# Reshaping a minibinder against an archaeal thioesterase

The starting design is a minibinder of 89 residues with four helices. It has no reliably predicted way of sitting on its target, a PaaI family thioesterase from Archaea. All structures and outcomes here are computed predictions, unverified by experiment.

Target sequence: MDRDAILARMSDDAKPYIDAIVDMYEAPFARYIGIEIESLEKDRAVCSLELRPELMNSMGRGHGGAVYALIDHTFAIACNMSHPSTGQSNNVVFYRPASGKLTAVCVPINRSRSLEMYDVRVLNGEGKLVASSTCTAFVLRSE

Starting binder: GLLSRLGGADVADDLRAIMQQVDQLAEGNSSVIDPMLDRLERLRQQFAGEDDEDSFDIDTLYNNAKQFKQKGDAAYLANMRKILRRMLQ

Structure prediction before any mutation:
Amino acid sequence: MDRDAILARMSDDAKPYIDAIVDMYEAPFARYIGIEIESLEKDRAVCSLELRPELMNSMGRGHGGAVYALIDHTFAIACNMSHPSTGQSNNVVFYRPASGKLTAVCVPINRSRSLEMYDVRVLNGEGKLVASSTCTAFVLRSE
Amino acid sequence: GLLSRLGGADVADDLRAIMQQVDQLAEGNSSVIDPMLDRLERLRQQFAGEDDEDSFDIDTLYNNAKQFKQKGDAAYLANMRKILRRMLQ
């Protein structure tokens, strides 16, 4: 999707950060996996991934690595939207095999000066929980 | 396979019929796509609320069939055949 399509998915409080969002959206790995933006609010992100055959595991189900990529990218958008951060940890739990279209929702849990925590939940097309993650980011400072 | 051992001879017959429809789709007979989706949807409803390996595999078959209808990529059919062979052994 282009810049205007991304802007159309952003709330007013997120729109000042469009340049950072476009940069993260255009990351080659995100484009290779096929992660799309569904909606953005300040420091909150909803992304999706349509699982294609190249993203399947040996059982013919969505690869856990593809689900992880969706989690990590959605988290990266949320935690890097209003200021630069680096991911510290993602603690992922898988509940259901993944197939079809997945939706990841990332929201902040707790934000301090240097440490921020986010909740990511991945749902399938029936709204059932596929995976969850607690994600921790370090806020980067100019030195 | 596991479905035939747990009962439901009608389920095994349905899976065999889906395998035949997958083969027909691979040969270019697109007329069977909607009948195949209808059969898969009935199976999904029969297994609704089950959180076991068979219910997950049926959901995966359904999603691959929908994606094949939308995109026409034969790789979805190949994935369905892999899953069906495992379920029917």

Each mutant is built on, and compared with, the best design so far, called the reference. Changes are always in the binder, and the target's residues are marked as such.

## Asp51 to Trp and Arg86 to Gln

Asp51 lies in a loop and Arg86 in helix 4, neither with a known partner. Do Trp51 and Gln86 make the binder stickier?

No, it is predicted to be less sticky. Its placement remains uncertain, so no contact explains the loss.

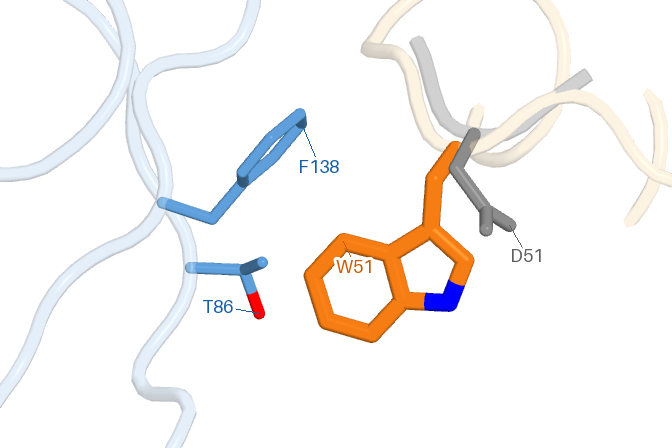
Asp51 to Trp near target Thr86 and Phe138, with the old binder laid onto the new pose, the old side chain gray, the new one orange and target residues blue. Dashes in these pictures mark polar contacts in a single prediction; only those that persist from model to model count as bonds in the text.

## Arg44 to Gln and Lys82 to Arg

Arg44 in helix 2 loses its charge, while Lys82 in helix 4 stays positive. Neither has established contacts. Is this mutant worse at binding than the reference?

No, they are predicted to be comparable. Neither settles on the target, and the starting design stays.

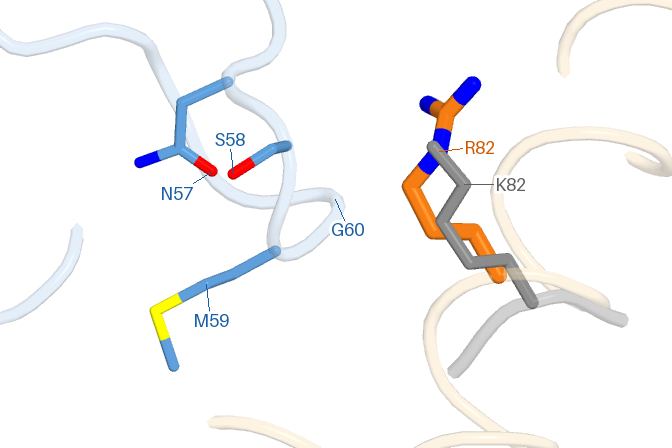
Lys82 to Arg beside target Asn57, Ser58, Met59 and Gly60.

## Gln70 to Met and Asn79 to Ser

Gln70 in helix 3 and Asn79 in helix 4 also lack known partners. True or false: with Met70 and Ser79, the binder no longer binds as well as the reference.

True, it is predicted to bind less well. Without a dependable pose, the cause is unclear.

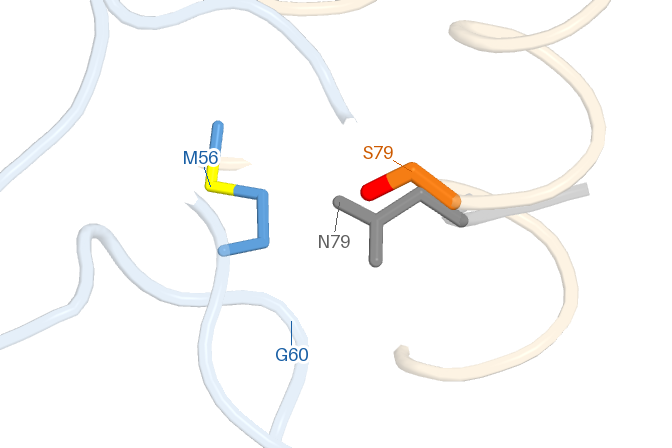
Asn79 to Ser beside target Met56 and Gly60.

## Asn63 to Asp and Lys71 to Thr

Say we put Asp63 and Thr71 into helix 3, whose contacts are so far unknown, making it more negative. Gain, loss, or no real change in binding?

A predicted gain, and a well-defined pose appears. Asp63 hydrogen-bonds to target Ser99 and rests against that serine and target Gly100, while Thr71 makes no lasting contact. A carboxylate is a good partner for a serine hydroxyl, which may help anchor the helix, though either change could be responsible. This mutant becomes the reference.

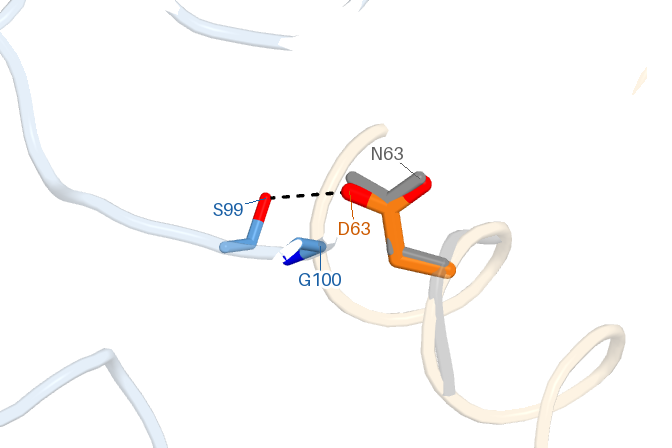
Asn63 to Asp beside target Ser99 and Gly100.

## Asp51 to Trp

In this reference, the loop residue Asp51 forms salt bridges with target Arg96 and Lys128. Does Trp in its place make the binder stickier?

No, the model makes it less sticky, and the pose becomes uncertain. A bulky neutral ring cannot form those salt bridges, so this positive patch probably prefers an acid.

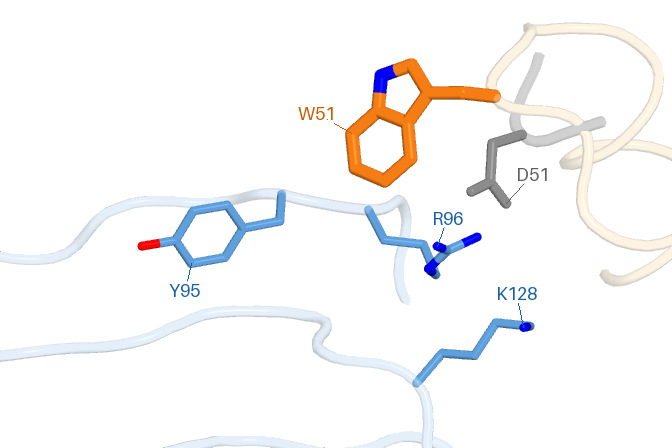
Asp51 to Trp beside target Tyr95, Arg96 and Lys128.

## Ile18 to Val and Asn79 to Gln

Ile18 in helix 1 has no stable contact with the target. Asn79 lies against target Gly60 and hydrogen-bonds to its backbone. Is the Val18, Gln79 mutant worse at binding than the reference?

Yes, it is predicted to be far worse, with no reliable pose. The longer Gln may fit poorly so near the target's backbone, although Val18 could also disturb the binder's fold.

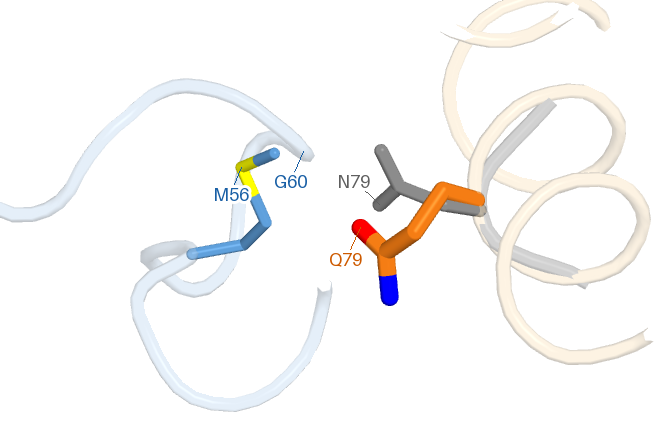
Asn79 to Gln beside target Met56 and Gly60.

## Asn79 to Ser and Arg86 to Trp

Along helix 4 from Asn79 and its bond to target Gly60, Arg86 lies against target Met59 and hydrogen-bonds to its backbone, despite the like charge of target Arg61 nearby. True or false: with Ser79 and Trp86, the binder falls short of the reference.

True, predicted binding is far weaker and the pose dissolves. Ser may be too short, or Trp too bulky, to preserve this grip on the target's loop.

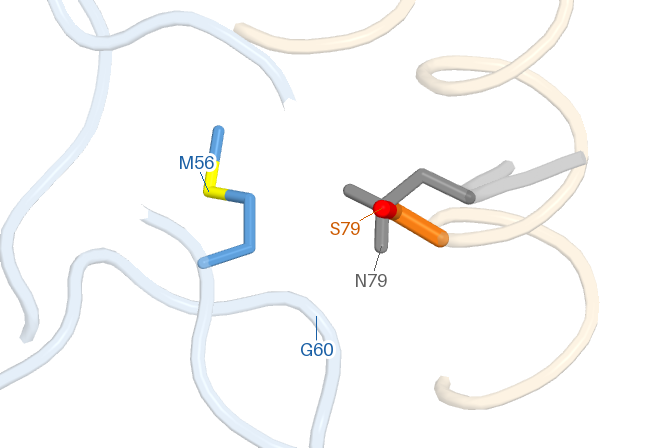
Asn79 to Ser beside target Met56 and Gly60.

## Phe56 to Tyr and Arg86 to Pro

Phe56 in helix 3 presses against target Arg96 and Pro97, while Arg86 holds target Met59. Say we swap in Tyr56 and Pro86. Gain, loss, or no real change?

A predicted loss, again without a trustworthy pose. Proline cannot replace arginine's hydrogen bond and tends to break helices, so Tyr56 is not necessarily at fault.

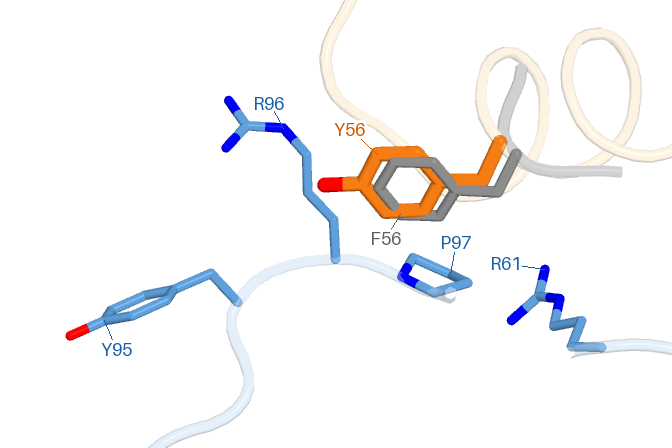
Phe56 to Tyr beside target Arg61, Tyr95, Arg96 and Pro97.

## Phe56 to Asp

This change trades the ring lying on target Arg96 and Pro97 for a small acid. Does it make the binder stickier?

No, it is expected to be far less sticky, and its placement is lost. Despite the arginine's positive charge, this spot seems to need a broad surface that covers the proline ring and the arginine's carbon chain.

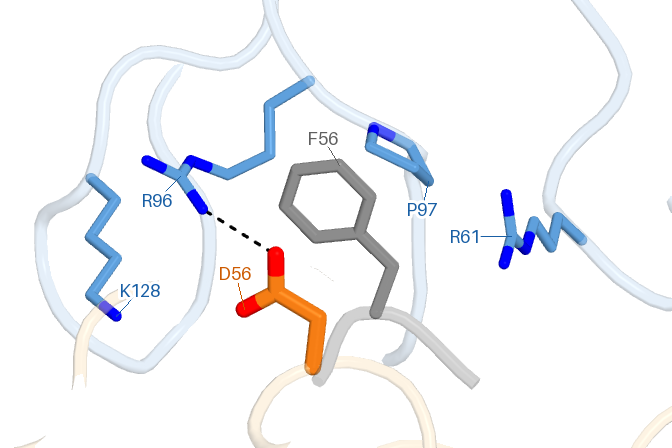
Phe56 to Asp beside target Arg61, Arg96, Pro97 and Lys128.

## Thr60 to Val

Thr60 in helix 3 sits against target Ser99. Val has a similar shape, with a methyl replacing the hydroxyl. Is this mutant worse at binding than the reference?

No, it is predicted to be better, and it becomes the reference. Val60 keeps the same partner, while the binder's Gln67 stops packing against target Glu50. The contacts do not explain the gain, but a methyl may be easier to bury than a hydroxyl.

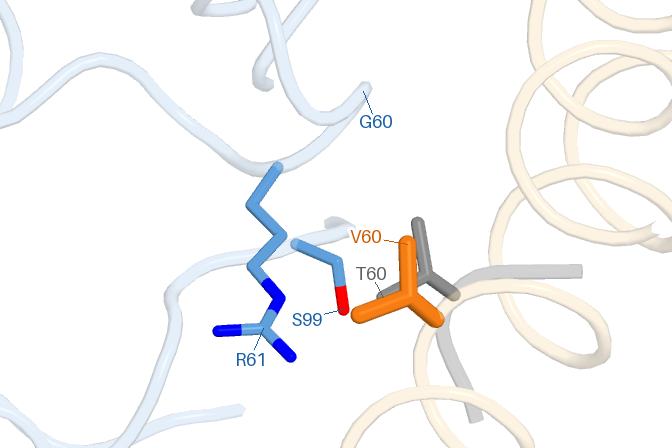
Thr60 to Val beside target Gly60, Arg61 and Ser99.

## Phe56 to Trp and Ala75 to Gly

Phe56 covers target Arg96 and Pro97, and Ala75 in helix 4 touches target Pro53. True or false: with Trp56 and Gly75, the binder no longer matches the reference.

False; predicted binding is now far better. Trp56 keeps both partners, Gly75 only grazes target Pro53, and the binder's Tyr76 gains contact with target Arg52. The larger ring may cover its patch more fully, or losing the methyl may let helix 4 settle closer. Both changes carry forward.

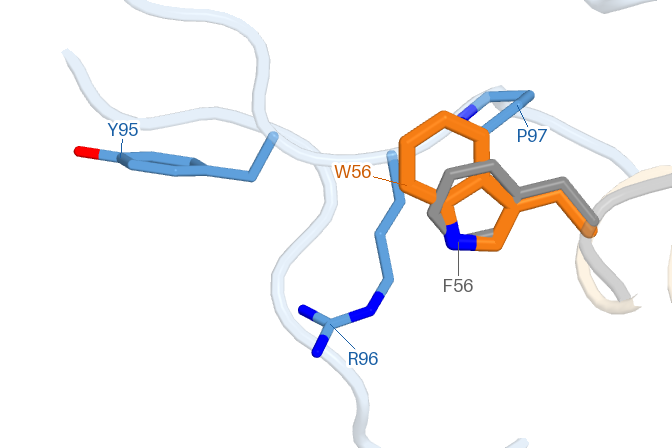
Phe56 to Trp beside target Tyr95, Arg96 and Pro97.

## Asp57 to Ser and Lys66 to Glu

In helix 3, Asp57 forms a salt bridge with target Arg61, and Lys66 has no regular partner. Say we introduce Ser57 and Glu66. Gain, loss, or no real change?

The model predicts a loss. Ser57 keeps only a hydrogen bond to the arginine, and Glu66 stays unengaged. The binder's Val60 reaches target Pro97, but its Ile83 leaves target Gly60. Giving up the charge pair is a plausible cause.

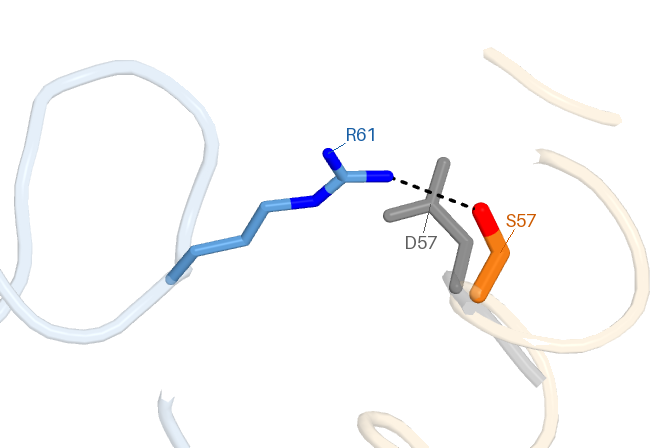
Asp57 to Ser beside target Arg61.

## Asp59 to Arg and Arg86 to Asn

Asp59 in helix 3 just brushes target Ser99, and Arg86 bonds to the backbone of target Met59. Do Arg59 and Asn86 make the binder stickier?

No, it is predicted to be far less sticky. Arg59 forms a salt bridge with target Glu126, but the binder's Arg44 loses its own bridge to that residue. Asn86 still touches target Met59 without the hydrogen bond, and Asn79 loses its bond to target Gly60. The new bridge seems merely to replace an old one while helix 4 loosens.

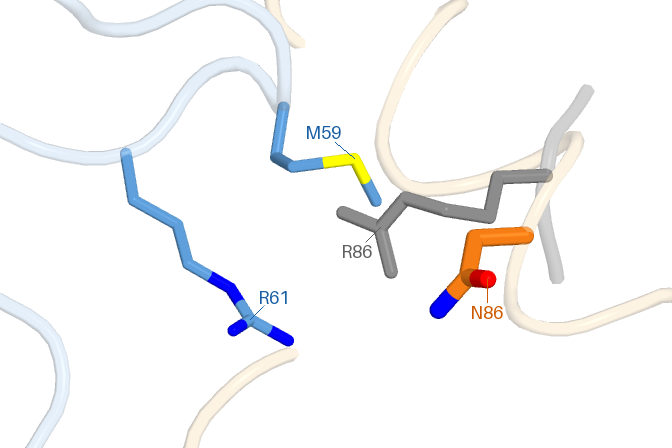
Arg86 to Asn beside target Met59 and Arg61.

## Leu6 to Pro

Leu6 sits in a loop near the binder's N-terminus, with no sustained target contact. Is the Pro6 mutant worse at binding than the reference?

No, their predicted binding is comparable. Pro6 also stays off the target, which likely explains the indifference. The reference keeps Leu6.

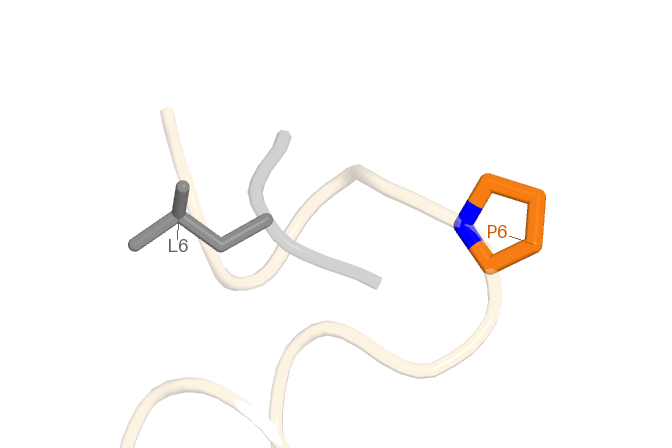
Leu6 to Pro, with the old binder laid onto the new pose and no target residue close enough to draw.

## Asp59 to Asn and Tyr76 to Leu

Asp59 skims target Ser99, while Tyr76 in helix 4 lies across target Arg52 and Pro53. True or false: with Asn59 and Leu76, the binder binds less well than the reference.

True, according to the model. Asn59 only brushes target Ser99 and Glu126, and Leu76 keeps target Pro53 but loses Arg52. The binder's Gln67 also loses a hydrogen bond to target Glu50, though Lys82 gains one to the backbone of target Ser58. Leu probably covers less of this loop, and removing the charge at 59 may also matter.

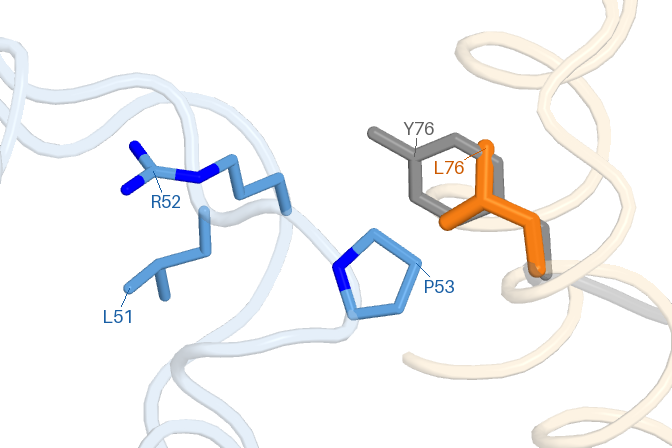
Tyr76 to Leu beside target Leu51, Arg52 and Pro53.

## Asn64 to His and Ile83 to Val

Asn64 in helix 3 hardly reaches target Met56, and Ile83 in helix 4 rests on target Gly60. Say we substitute His64 and Val83. Gain, loss, or no real change?

A predicted gain, so both are kept. His64 packs against target Met56 and hydrogen-bonds to the backbone of target Gly60, a bond Asn79 gives up. Val83 stays on that glycine, joined by Lys82, while Val60 reaches target Pro97 and Gln67 reaches target Gly100. Histidine's ring offers both surface and a hydrogen bond, and the smaller Val may allow a closer fit.

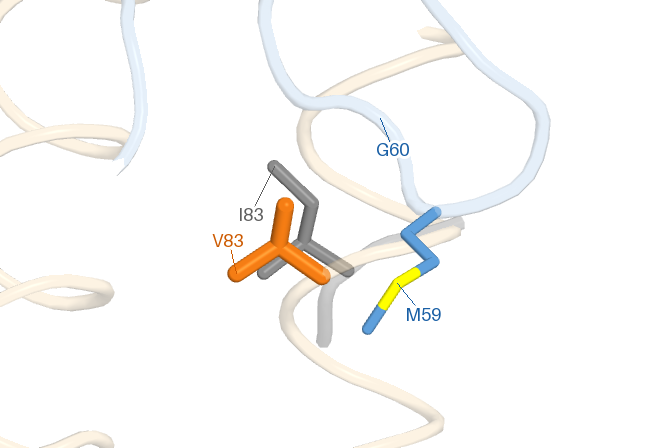
Ile83 to Val beside target Met59 and Gly60.

## His64 to Ser and Asp73 to Met

His64 engages target Met56 and Gly60. Asp73, in a loop, touches target Pro53 near the like charge of target Glu54. Do Ser64 and Met73 make the binder stickier?

No, the prediction is less sticky. Neither new residue holds a contact. Asn79 regains its bond to target Gly60, but Val60 and Gln67 lose their recent gains, and Tyr76 loses a hydrogen bond to the backbone of target Leu51. Any relief from repulsion seems outweighed by lost packing.

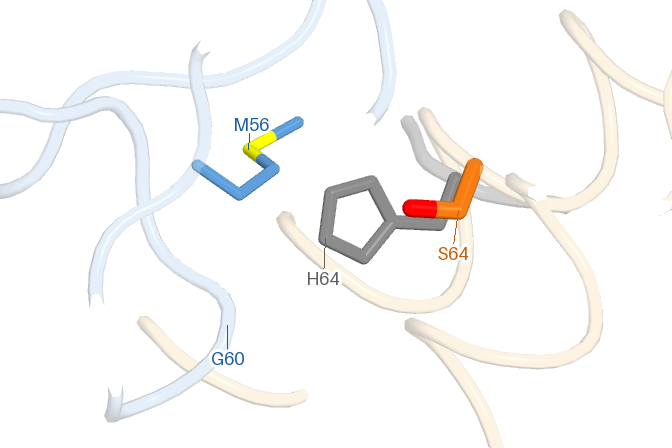
His64 to Ser beside target Met56 and Gly60.

## The resulting design

The best design carries Trp56, Val60, Asp63, His64, Thr71, Gly75 and Val83. It has a confidently modelled interface and is predicted to bind far better than the start.

Final binder: GLLSRLGGADVADDLRAIMQQVDQLAEGNSSVIDPMLDRLERLRQQFAGEDDEDSWDIDVLYDHAKQFKQTGDAGYLANMRKVLRRMLQ

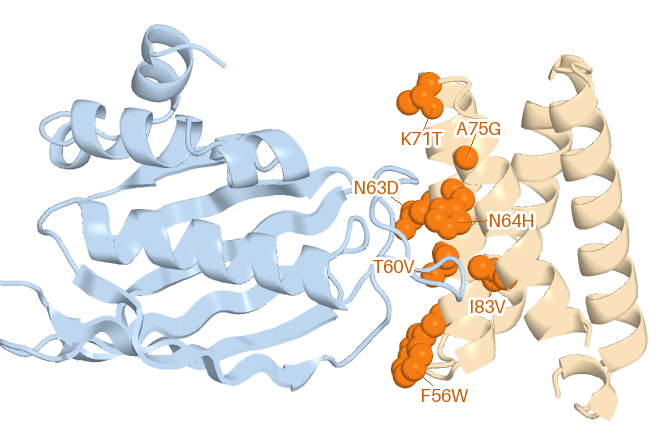
The whole final complex, with the target pale blue, the binder pale orange and side chains that differ from the start as orange spheres.

## What this target wants

The predictions favor a binder that lays helices 3 and 4 across the target's loops. On helix 3, they favor a large aromatic at 56 over target Arg96 and Pro97, nonpolar Val at 60 against target Pro97 and Ser99, Asp63 bonding to target Ser99, and His64 meeting target Met56 and Gly60. Gln67 adds hydrogen bonds to target Glu50 and Leu51.

On helix 4, they favor aromatic Tyr76 over target Arg52 and Pro53, compact Asn79 and Val83 against target Gly60, and a long Arg86 that reaches the backbone of target Met59.

Complementary charges complete the modelled interface: Asp51 pairs with target Arg96, Glu53 and Asp57 with target Arg61, Asp59 with target Lys128, and Arg44 with target Glu126.

The clearest things to avoid are Trp at 51 and a small acid at 56, each predicted to weaken binding on its own. Removing the acids at 57 or 59, shrinking His64 or Tyr76, and replacing Asn79 or Arg86 also look unfavorable, though that evidence comes only from paired changes.